The target was a bacterial TfoX C-terminal domain-containing protein.

Target sequence: MRERPISALPNLGPKTAEWLAAVGITSEAELRAIGPVEAWQRLKAAQPELITVNALYALHGALTNQHWAALPQDLRALLRKDAGVE

Starting nanobody, numbered sequentially along the chain: EVQLVESGGGLVQPGGSLRLSCAASGRTSSITAMAWYRQAPGKGRELVAGIVEGGNTYYADSVKGRFTISRDNAKNTLYLQMNSLRPEDTAVYYCVANVRVLVSPRPLVFIFKKYWGQGTLVTVSS

This is the structural model for those sequences.
């Protein structure tokens, strides 16, 4: 399987890749092994003023090949609950 | 539902080797990634090694070249071969599976759920 840089995944760009690297997440395989909720929790803990729930949706969409803005509201609510936001 | 049972932990001298096993049962066809985490006394849990659907692997820098993750899909068993063990590797090692769960067929929606084993203790001490 050919691995992509994190910045090549859907919803994720160079800035998000930089944020993930700062919390120790530098490869697609690592991100998939951690999962989107734990990855978001690390980002939020590192930069609580900057990281919002939109990043949670972006991470989930990156791993499911979906644009974050297209995620259904019921899914977004479930992700927030999983992440401990609601 | 996925159940994970680890085995193979124990006491070993520095420089020694151990092989951890993790037997997965339940809805194992939905597993998209498996991983080993560890938690040393007084520290948080850290990802040690992971293997994803398709075979790509990840290793923490602290274990590269010493640890090897592998998975036998026919037996639904995850392995971690740990060589050249150091006292710093002392921790409870957890098997973890990320499972893709179908929430809705229309529109097609998946979530990921993480399942944890109970852990197996590895102690590296002279």
């Amino acid at each position: 399987m050919r691995e992509r840089p994190i910045s090549a995944l859907p919803n994720l760009g160079p800035k998000t890749a930089e944020w993930l690297a700062a919390v120790g997440i530098t490869s697609e395989a690592e991100l998939r092994a951690i999962g989107p909720v734990e990855a978001w929790q690390r980002l939020k803990a590192a930069q609580p003023e900057l990281i919002t729930v939109n990043a949670l949706y972006a991470l989930h969409g990156a791993l499911t090949n979906q644009h974050w803005a297209a995620l259904p509201q019921d899914l977004r609510a479930l992700l927030r609950k999983d992440a401990g936001v609601e | 539902e996925v159940q994970l049972v680890e085995s193979g932990g124990g006491l070993v001298q520095p420089g020694g080797s151990l092989r951890l096993s993790c037997a997965a049962s339940g809805r194992t066809s939905s597993i998209t990634a498996m991983a080993w985490y560890r938690q040393a006394p007084g520290k948080g849990r850290e990802l040690v090694a992971g293997i994803v659907e398709g075979g790509n692997t990840y290793y923490a820098d602290s274990v590269k070249g010493r640890f090897t993750i592998s998975r036998d899909n026919a037996k639904n068993t995850l392995y971690l071969q740990m060589n050249s063990l150091r006292p710093e590797d002392t921790a409870v090692y957890y098997c973890v599976a990320n499972v893709r769960v179908l929430v809705s067929p229309r529109p097609l929606v998946f979530i990921f759920k993480k399942y944890w084993g109970q852990g197996t203790l590895v102690t590296v001490s002279s």

All structures and effects described here were computed, and none was confirmed by experiment.

After E53→F/F112→H, the binder was predicted to bind more loosely than the starting design. Its E53, in CDR2, had no steady contact, but F112, in CDR3, had nestled against target P36, H60, L63 and T64. The mutant could not be placed with confidence. A smaller, polar ring may have suited that partly hydrophobic patch poorly, although the two mutations were not separated.

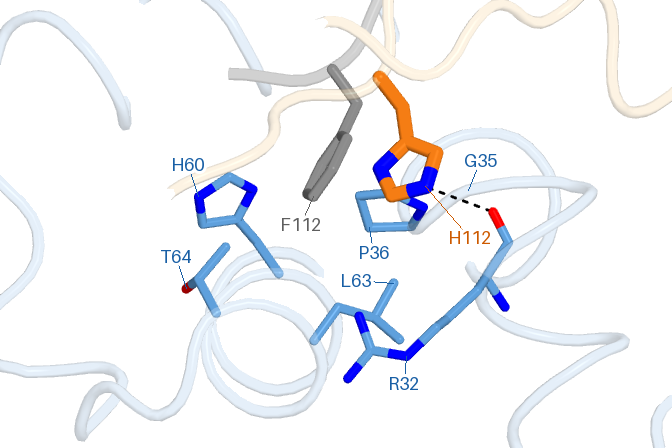
Binder F112→H beside target P36, H60, L63 and T64, with the old side chain gray, the new one orange and target residues blue. Dashes in these pictures mark polar contacts in a single prediction; the text counts only contacts that most of the models share.

A single CDR2 mutation, V52→M, weakened predicted binding. The valine had rested on target A29 and R32, and with methionine no reliable complex emerged. A compact, branched side chain probably fitted this helix surface better than a long, flexible one.

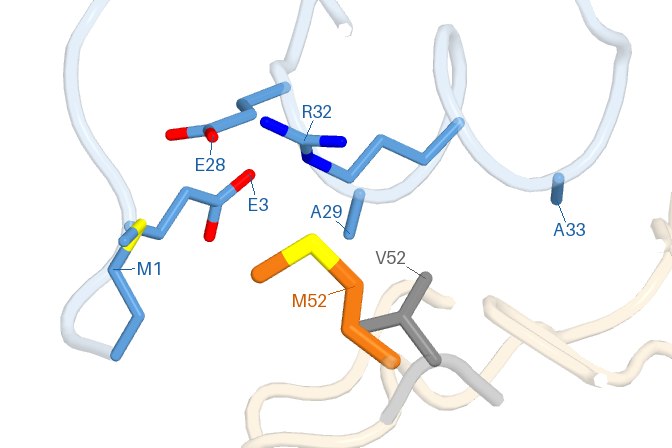
Binder V52→M near target A29, R32 and A33.

In predicted binding, the V52→G/Y58→N mutant was impaired. Both CDR2 residues had touched target A29, and Y58 had also leaned on target E30 and hydrogen-bonded to it. The new pose was uncertain, but shrinking both side chains plausibly removed too much packing surface.

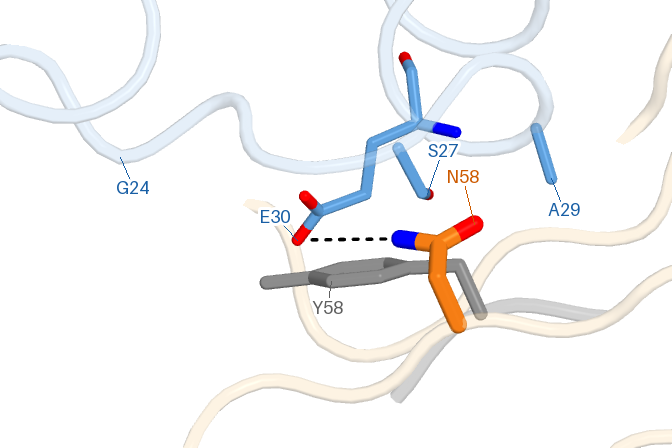
Binder Y58→N near target S27, A29 and E30.

With N56→Y/N98→W built in, the binder was expected to be a looser partner. N56 in CDR2 had lain against target M1, while N98 in CDR3 had hydrogen-bonded to the backbone of target A33. No dependable structure showed where the rings went, though tryptophan seemed unlikely to reproduce the bond of a small amide.

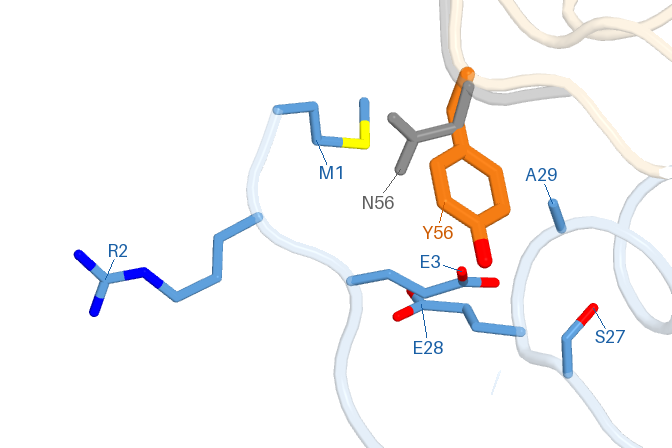
Binder N56→Y, laid onto the earlier design's pose, near target M1, R2 and E3.

For the modelled complex, N98→W/F110→Y was an affinity-reducing change. Binder F110, in CDR3, had bonded to target H60 through its backbone, which tyrosine could in principle also do. The binding geometry was unresolved, and suspicion fell on W98, shared with the previous mutant.

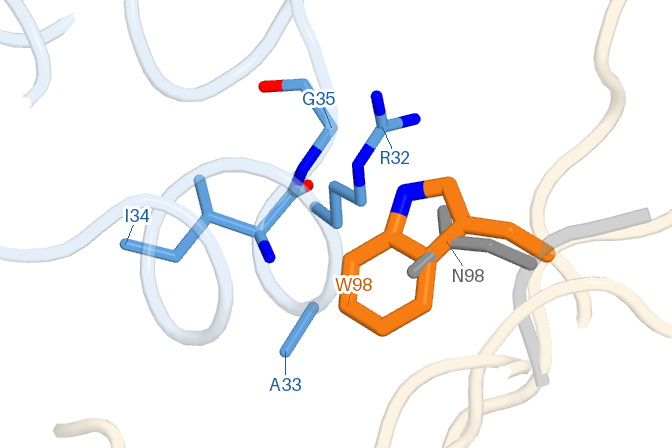
Binder N98→W, laid onto the earlier design's pose, near target R32, A33 and I34.

After N98→Y/F112→Y, predicted binding was looser. The mutations replaced the amide that bonded to target A33 and added a hydroxyl to the ring beside target P36 and L63. Either could have been costly, and there was no trustworthy pose to tell which.

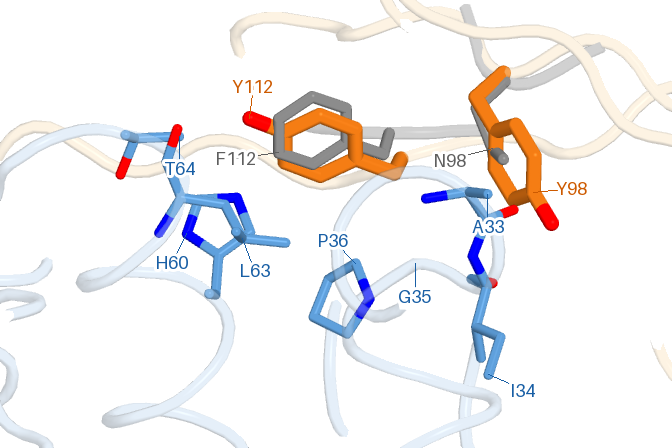
Binder N98→Y/F112→Y, overlaid on the earlier design's pose, with target A33, P36, H60 and L63.

The CDR2 pair G50→L/Y58→D weakened computed binding. Binder G50 had only grazed target A33, and Y58 had bonded to target E30. Leucine may have lacked room, and aspartate may have been repelled by the glutamate, but the mutant's placement was too uncertain to show either.

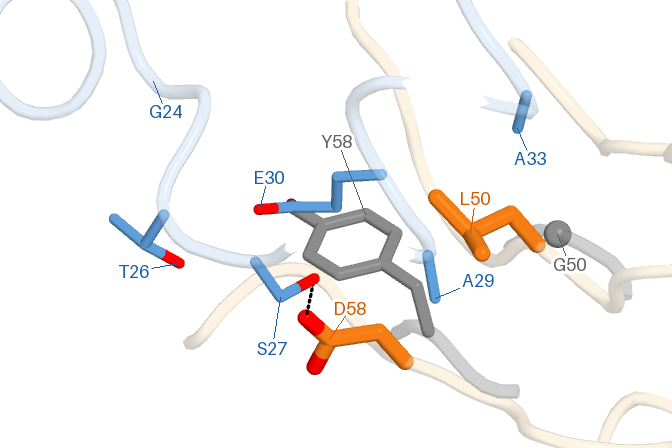
Binder G50→L/Y58→D near target A29, E30 and A33.

Binding of the F112→D/K114→Y mutant was predicted to be impaired. K114, in CDR3, had formed a salt bridge with target E38 and a hydrogen bond to the backbone of target I34. No convincing complex emerged, perhaps because the mutant both lost that charge pair and put an acid where the F112 ring had packed. The starting design remained the best design so far.

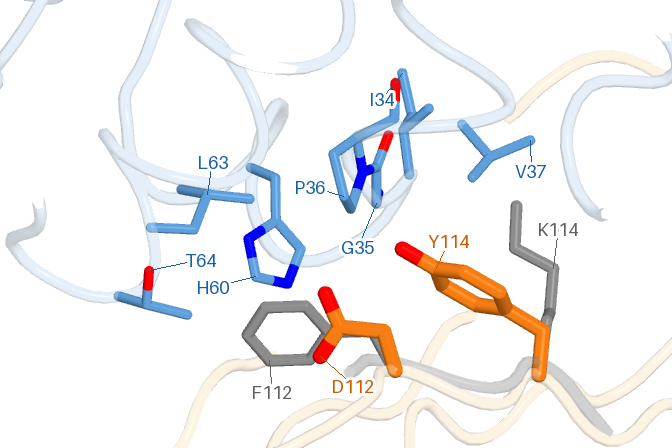
Binder F112→D/K114→Y, overlaid on the earlier design's pose, with target I34, P36, H60 and L63.

With E53→D/R106→N built in, the binder was expected to be a tighter partner. Position 53 made no steady contact with either acid. In CDR3, N106 brushed target P72, where arginine had found no lasting partner, and binder F110 gained packing against target H60. The loop may have settled better, though these small changes did not fully explain the gain. Both mutations were carried forward.

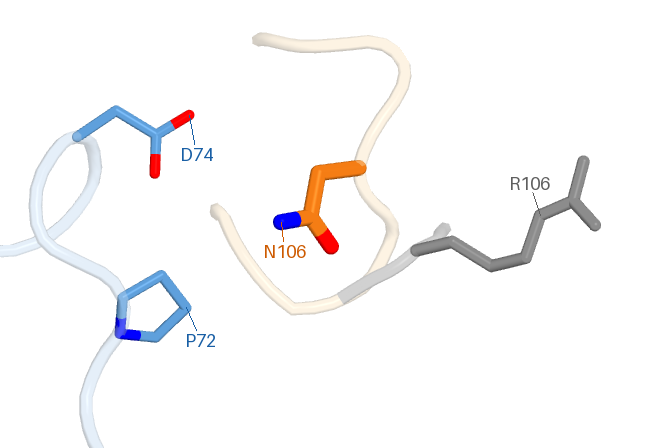
Binder R106→N near target P72 and D74, with the old binder laid onto the new pose.

In the modelled complex, Y58→V/F110→Y enhanced affinity over the best design so far. V58 gave up the hydrogen bond to target E30 but still packed against target A29 and E30, and binder V52 now reached target A33. Y110 made a backbone hydrogen bond to target H60, where F110 had packed on H60 and T64. Nonpolar contact at position 58 thus appeared sufficient, although neither mutation could be credited alone. Both were kept.

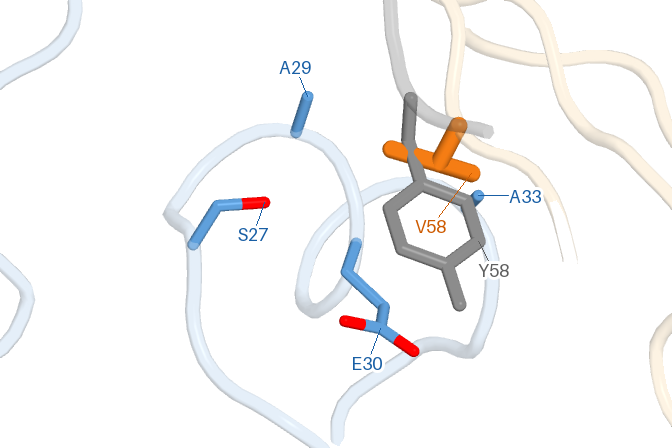
Binder Y58→V beside target A29, E30 and A33.

After G50→I/P107→Q, the binder was predicted to bind far more loosely. G50 had lightly touched target A33, as CDR3 residue P107 had target P72, and the mutant had no credible pose. Bulk at position 50 again accompanied a loss, suggesting tight space, but removing proline could also have loosened the loop.

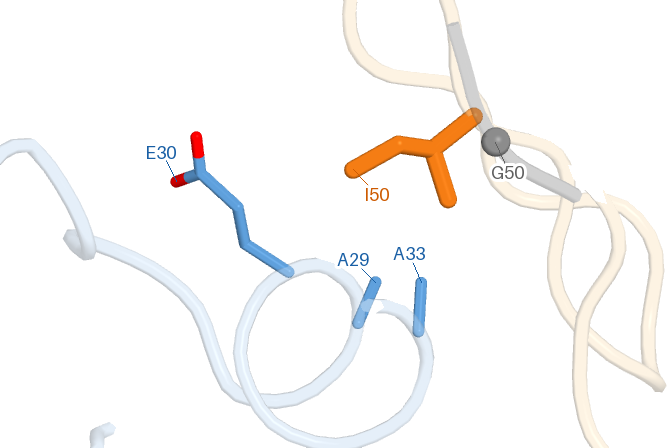
Binder G50→I near target A29, E30 and A33.

Spanning CDR2 and CDR3, N56→F/V109→I left predicted binding about as it was. F56 packed against target M1, R2 and E3, where asparagine had only skimmed the surface, and I109 kept valine's contacts with target P72 and L75. Extra contact with the target's possibly mobile N-terminus seemed to add little, and the pair was not kept.

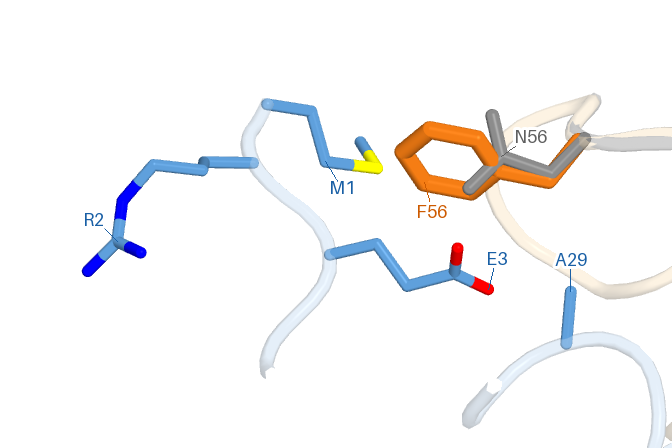
Binder N56→F beside target M1, R2 and E3.

In computed binding, the N56→D mutant was impaired. The neutral amide had sat lightly against target M1, E3 and A29, whereas aspartate placed a negative charge close to E3. Because the two side chains are nearly the same shape, repulsion was the likely cause.

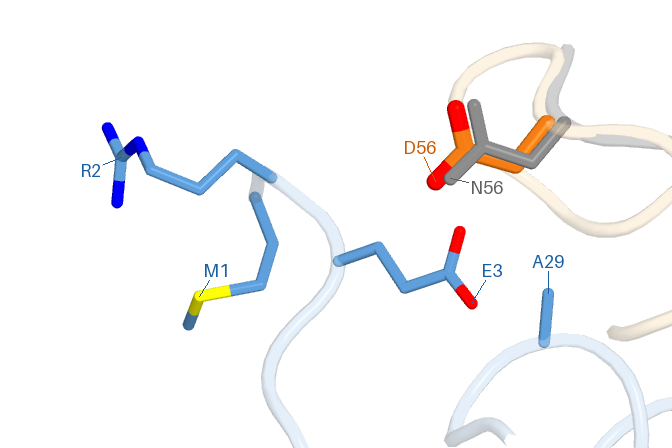
Binder N56→D beside target M1, E3 and A29.

With N98→F alone, the binder was expected to be a much looser partner. Phenylalanine's side chain could not supply the hydrogen bond to the backbone of target A33, and no reliable pose was found. This mutant isolated position 98 and agreed with those carrying tryptophan or tyrosine there: the site apparently needed a small polar group.

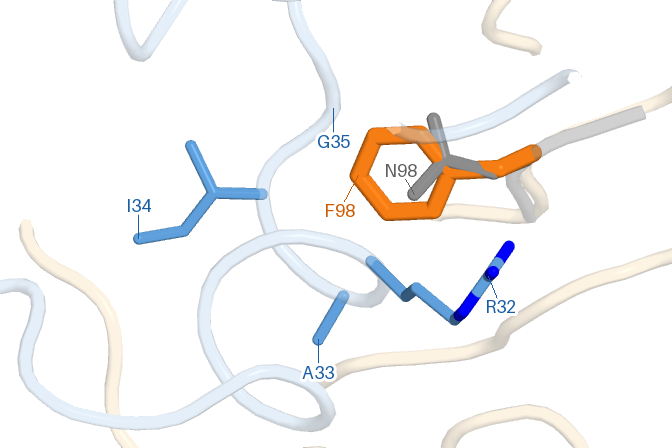
Binder N98→F, laid onto the earlier design's pose, near target R32, A33 and I34.

For the modelled complex, I111→R in CDR3 was an affinity-enhancing change. Arginine preserved isoleucine's packing against target L78 and added a salt bridge to target D82, while binder N98 gained a hydrogen bond to the backbone of target R32. A long aliphatic stem with a positive tip seemed well matched to a helix presenting leucine next to aspartate. This mutant became the best design so far.

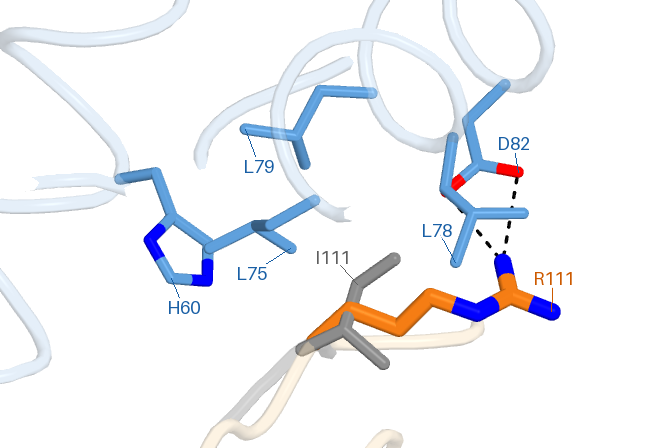
Binder I111→R beside target L75, L78 and D82.

After A33→G/R111→I, predicted binding was far looser. Isoleucine lost the salt bridge and the packing on target L78, keeping only glancing contact with target H60, L75 and D82. The binder's own A33, in CDR1, had grazed target R32 and A33, and glycine made no steady contact. The drop fitted the value of R111, though glycine may have added to it.

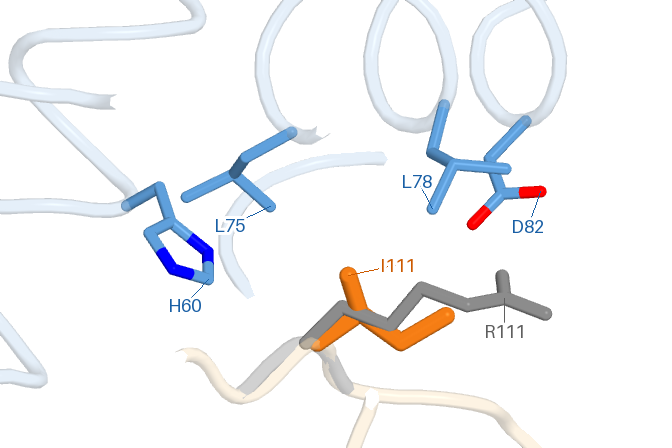
Binder R111→I near target H60, L75, L78 and D82.

The aromatic pair G54→Y/R111→W greatly weakened computed binding. Where G54 in CDR2 had just brushed target M1, tyrosine packed against target R2 and R32 and hydrogen-bonded to E3. However, W111 lay against target L75 and D82 without a salt bridge, and binder V52 lost contact with target R32 and A33. The new contacts apparently did not repay those given up.

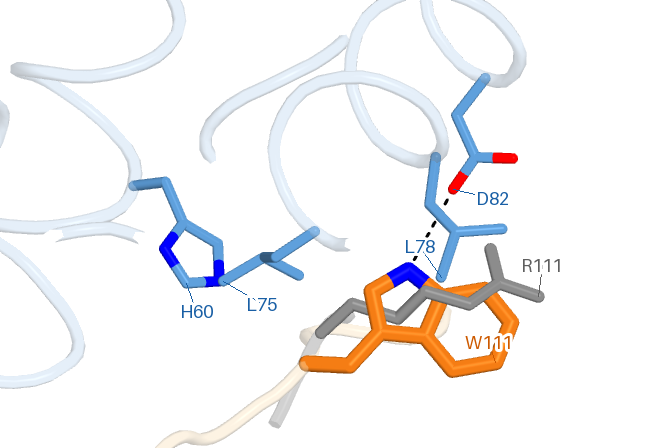
Binder R111→W near target L75, L78 and D82.

Predicted binding of the V52→F/R111→V mutant was severely impaired. V52 had fitted against target A29, R32 and A33, where a ring may have been too large, and valine at 111 could not pair with target D82. With no dependable pose, the share of each mutation stayed unclear.

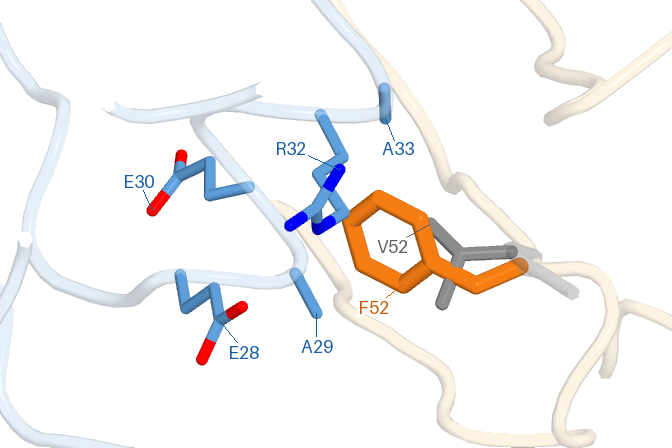
Binder V52→F, overlaid on the earlier design's pose, with target A29, R32 and A33.

With V52→L built in, the binder was expected to be about as tight a partner as before. Leucine covered the same target residues, A29, R32 and A33, although binder F112 lost its contact with target L63. The site seemed to tolerate a slightly larger branched side chain without benefiting, and valine was retained.

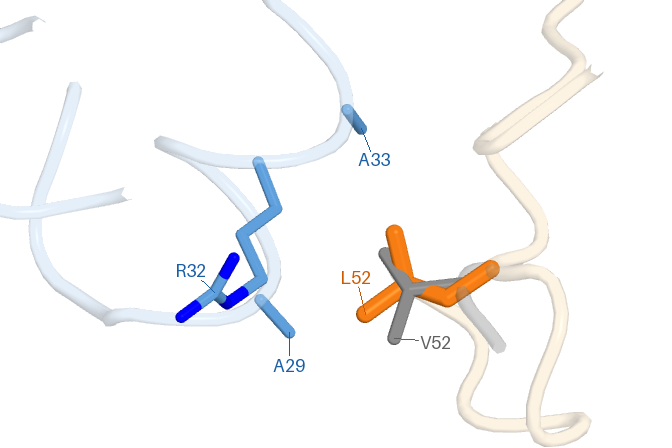
Binder V52→L beside target A29, R32 and A33.

The best design overall carried E53→D/Y58→V/R106→N/F110→Y/I111→R. It was predicted to bind far better than the start, and its interface was modelled with moderate confidence.

Final sequence: EVQLVESGGGLVQPGGSLRLSCAASGRTSSITAMAWYRQAPGKGRELVAGIVDGGNTVYADSVKGRFTISRDNAKNTLYLQMNSLRPEDTAVYYCVANVRVLVSPNPLVYRFKKYWGQGTLVTVSS

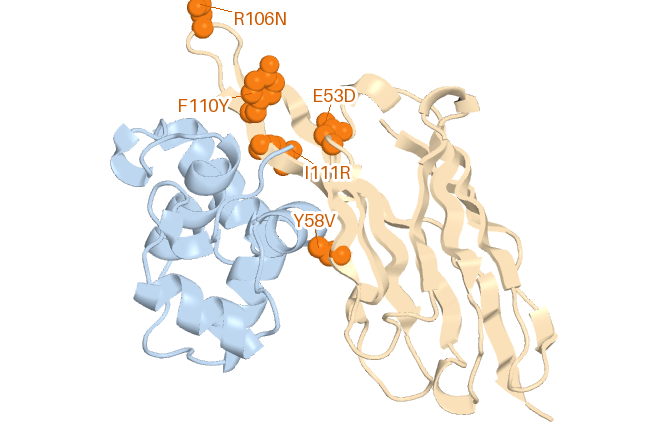
The whole final complex, with the target pale blue, the binder pale orange and the side chains that differ from the start as orange spheres.

Taken together, the predictions favored a binder whose CDR3 combined hydrophobic packing with well-placed positive charges. Binder F112 covered target P36, H60, L63 and T64, V109 met target P72 and L75, V103 met target L78, and the Y110 backbone bonded to target H60. R111 paired with target D82 and K114 with target E38, while the small amide of N98 bonded to the backbone of target R32 and A33. Among these, single mutations supported R111 and N98 most directly. In CDR2, the favored side chains were branched and aliphatic, with valine or leucine at 52 and valine at 58 against the target helix from A29 to A33. Framework residues Y37 and L47 contacted target E38 and I34, respectively, but were never varied.

The predictions disfavored an aromatic ring at binder position 98, an acid at 56, methionine at 52 and the loss of arginine at 111. Less certainly, since the evidence came only from paired mutations, they also argued against bulk at 50 and more polar side chains at 112.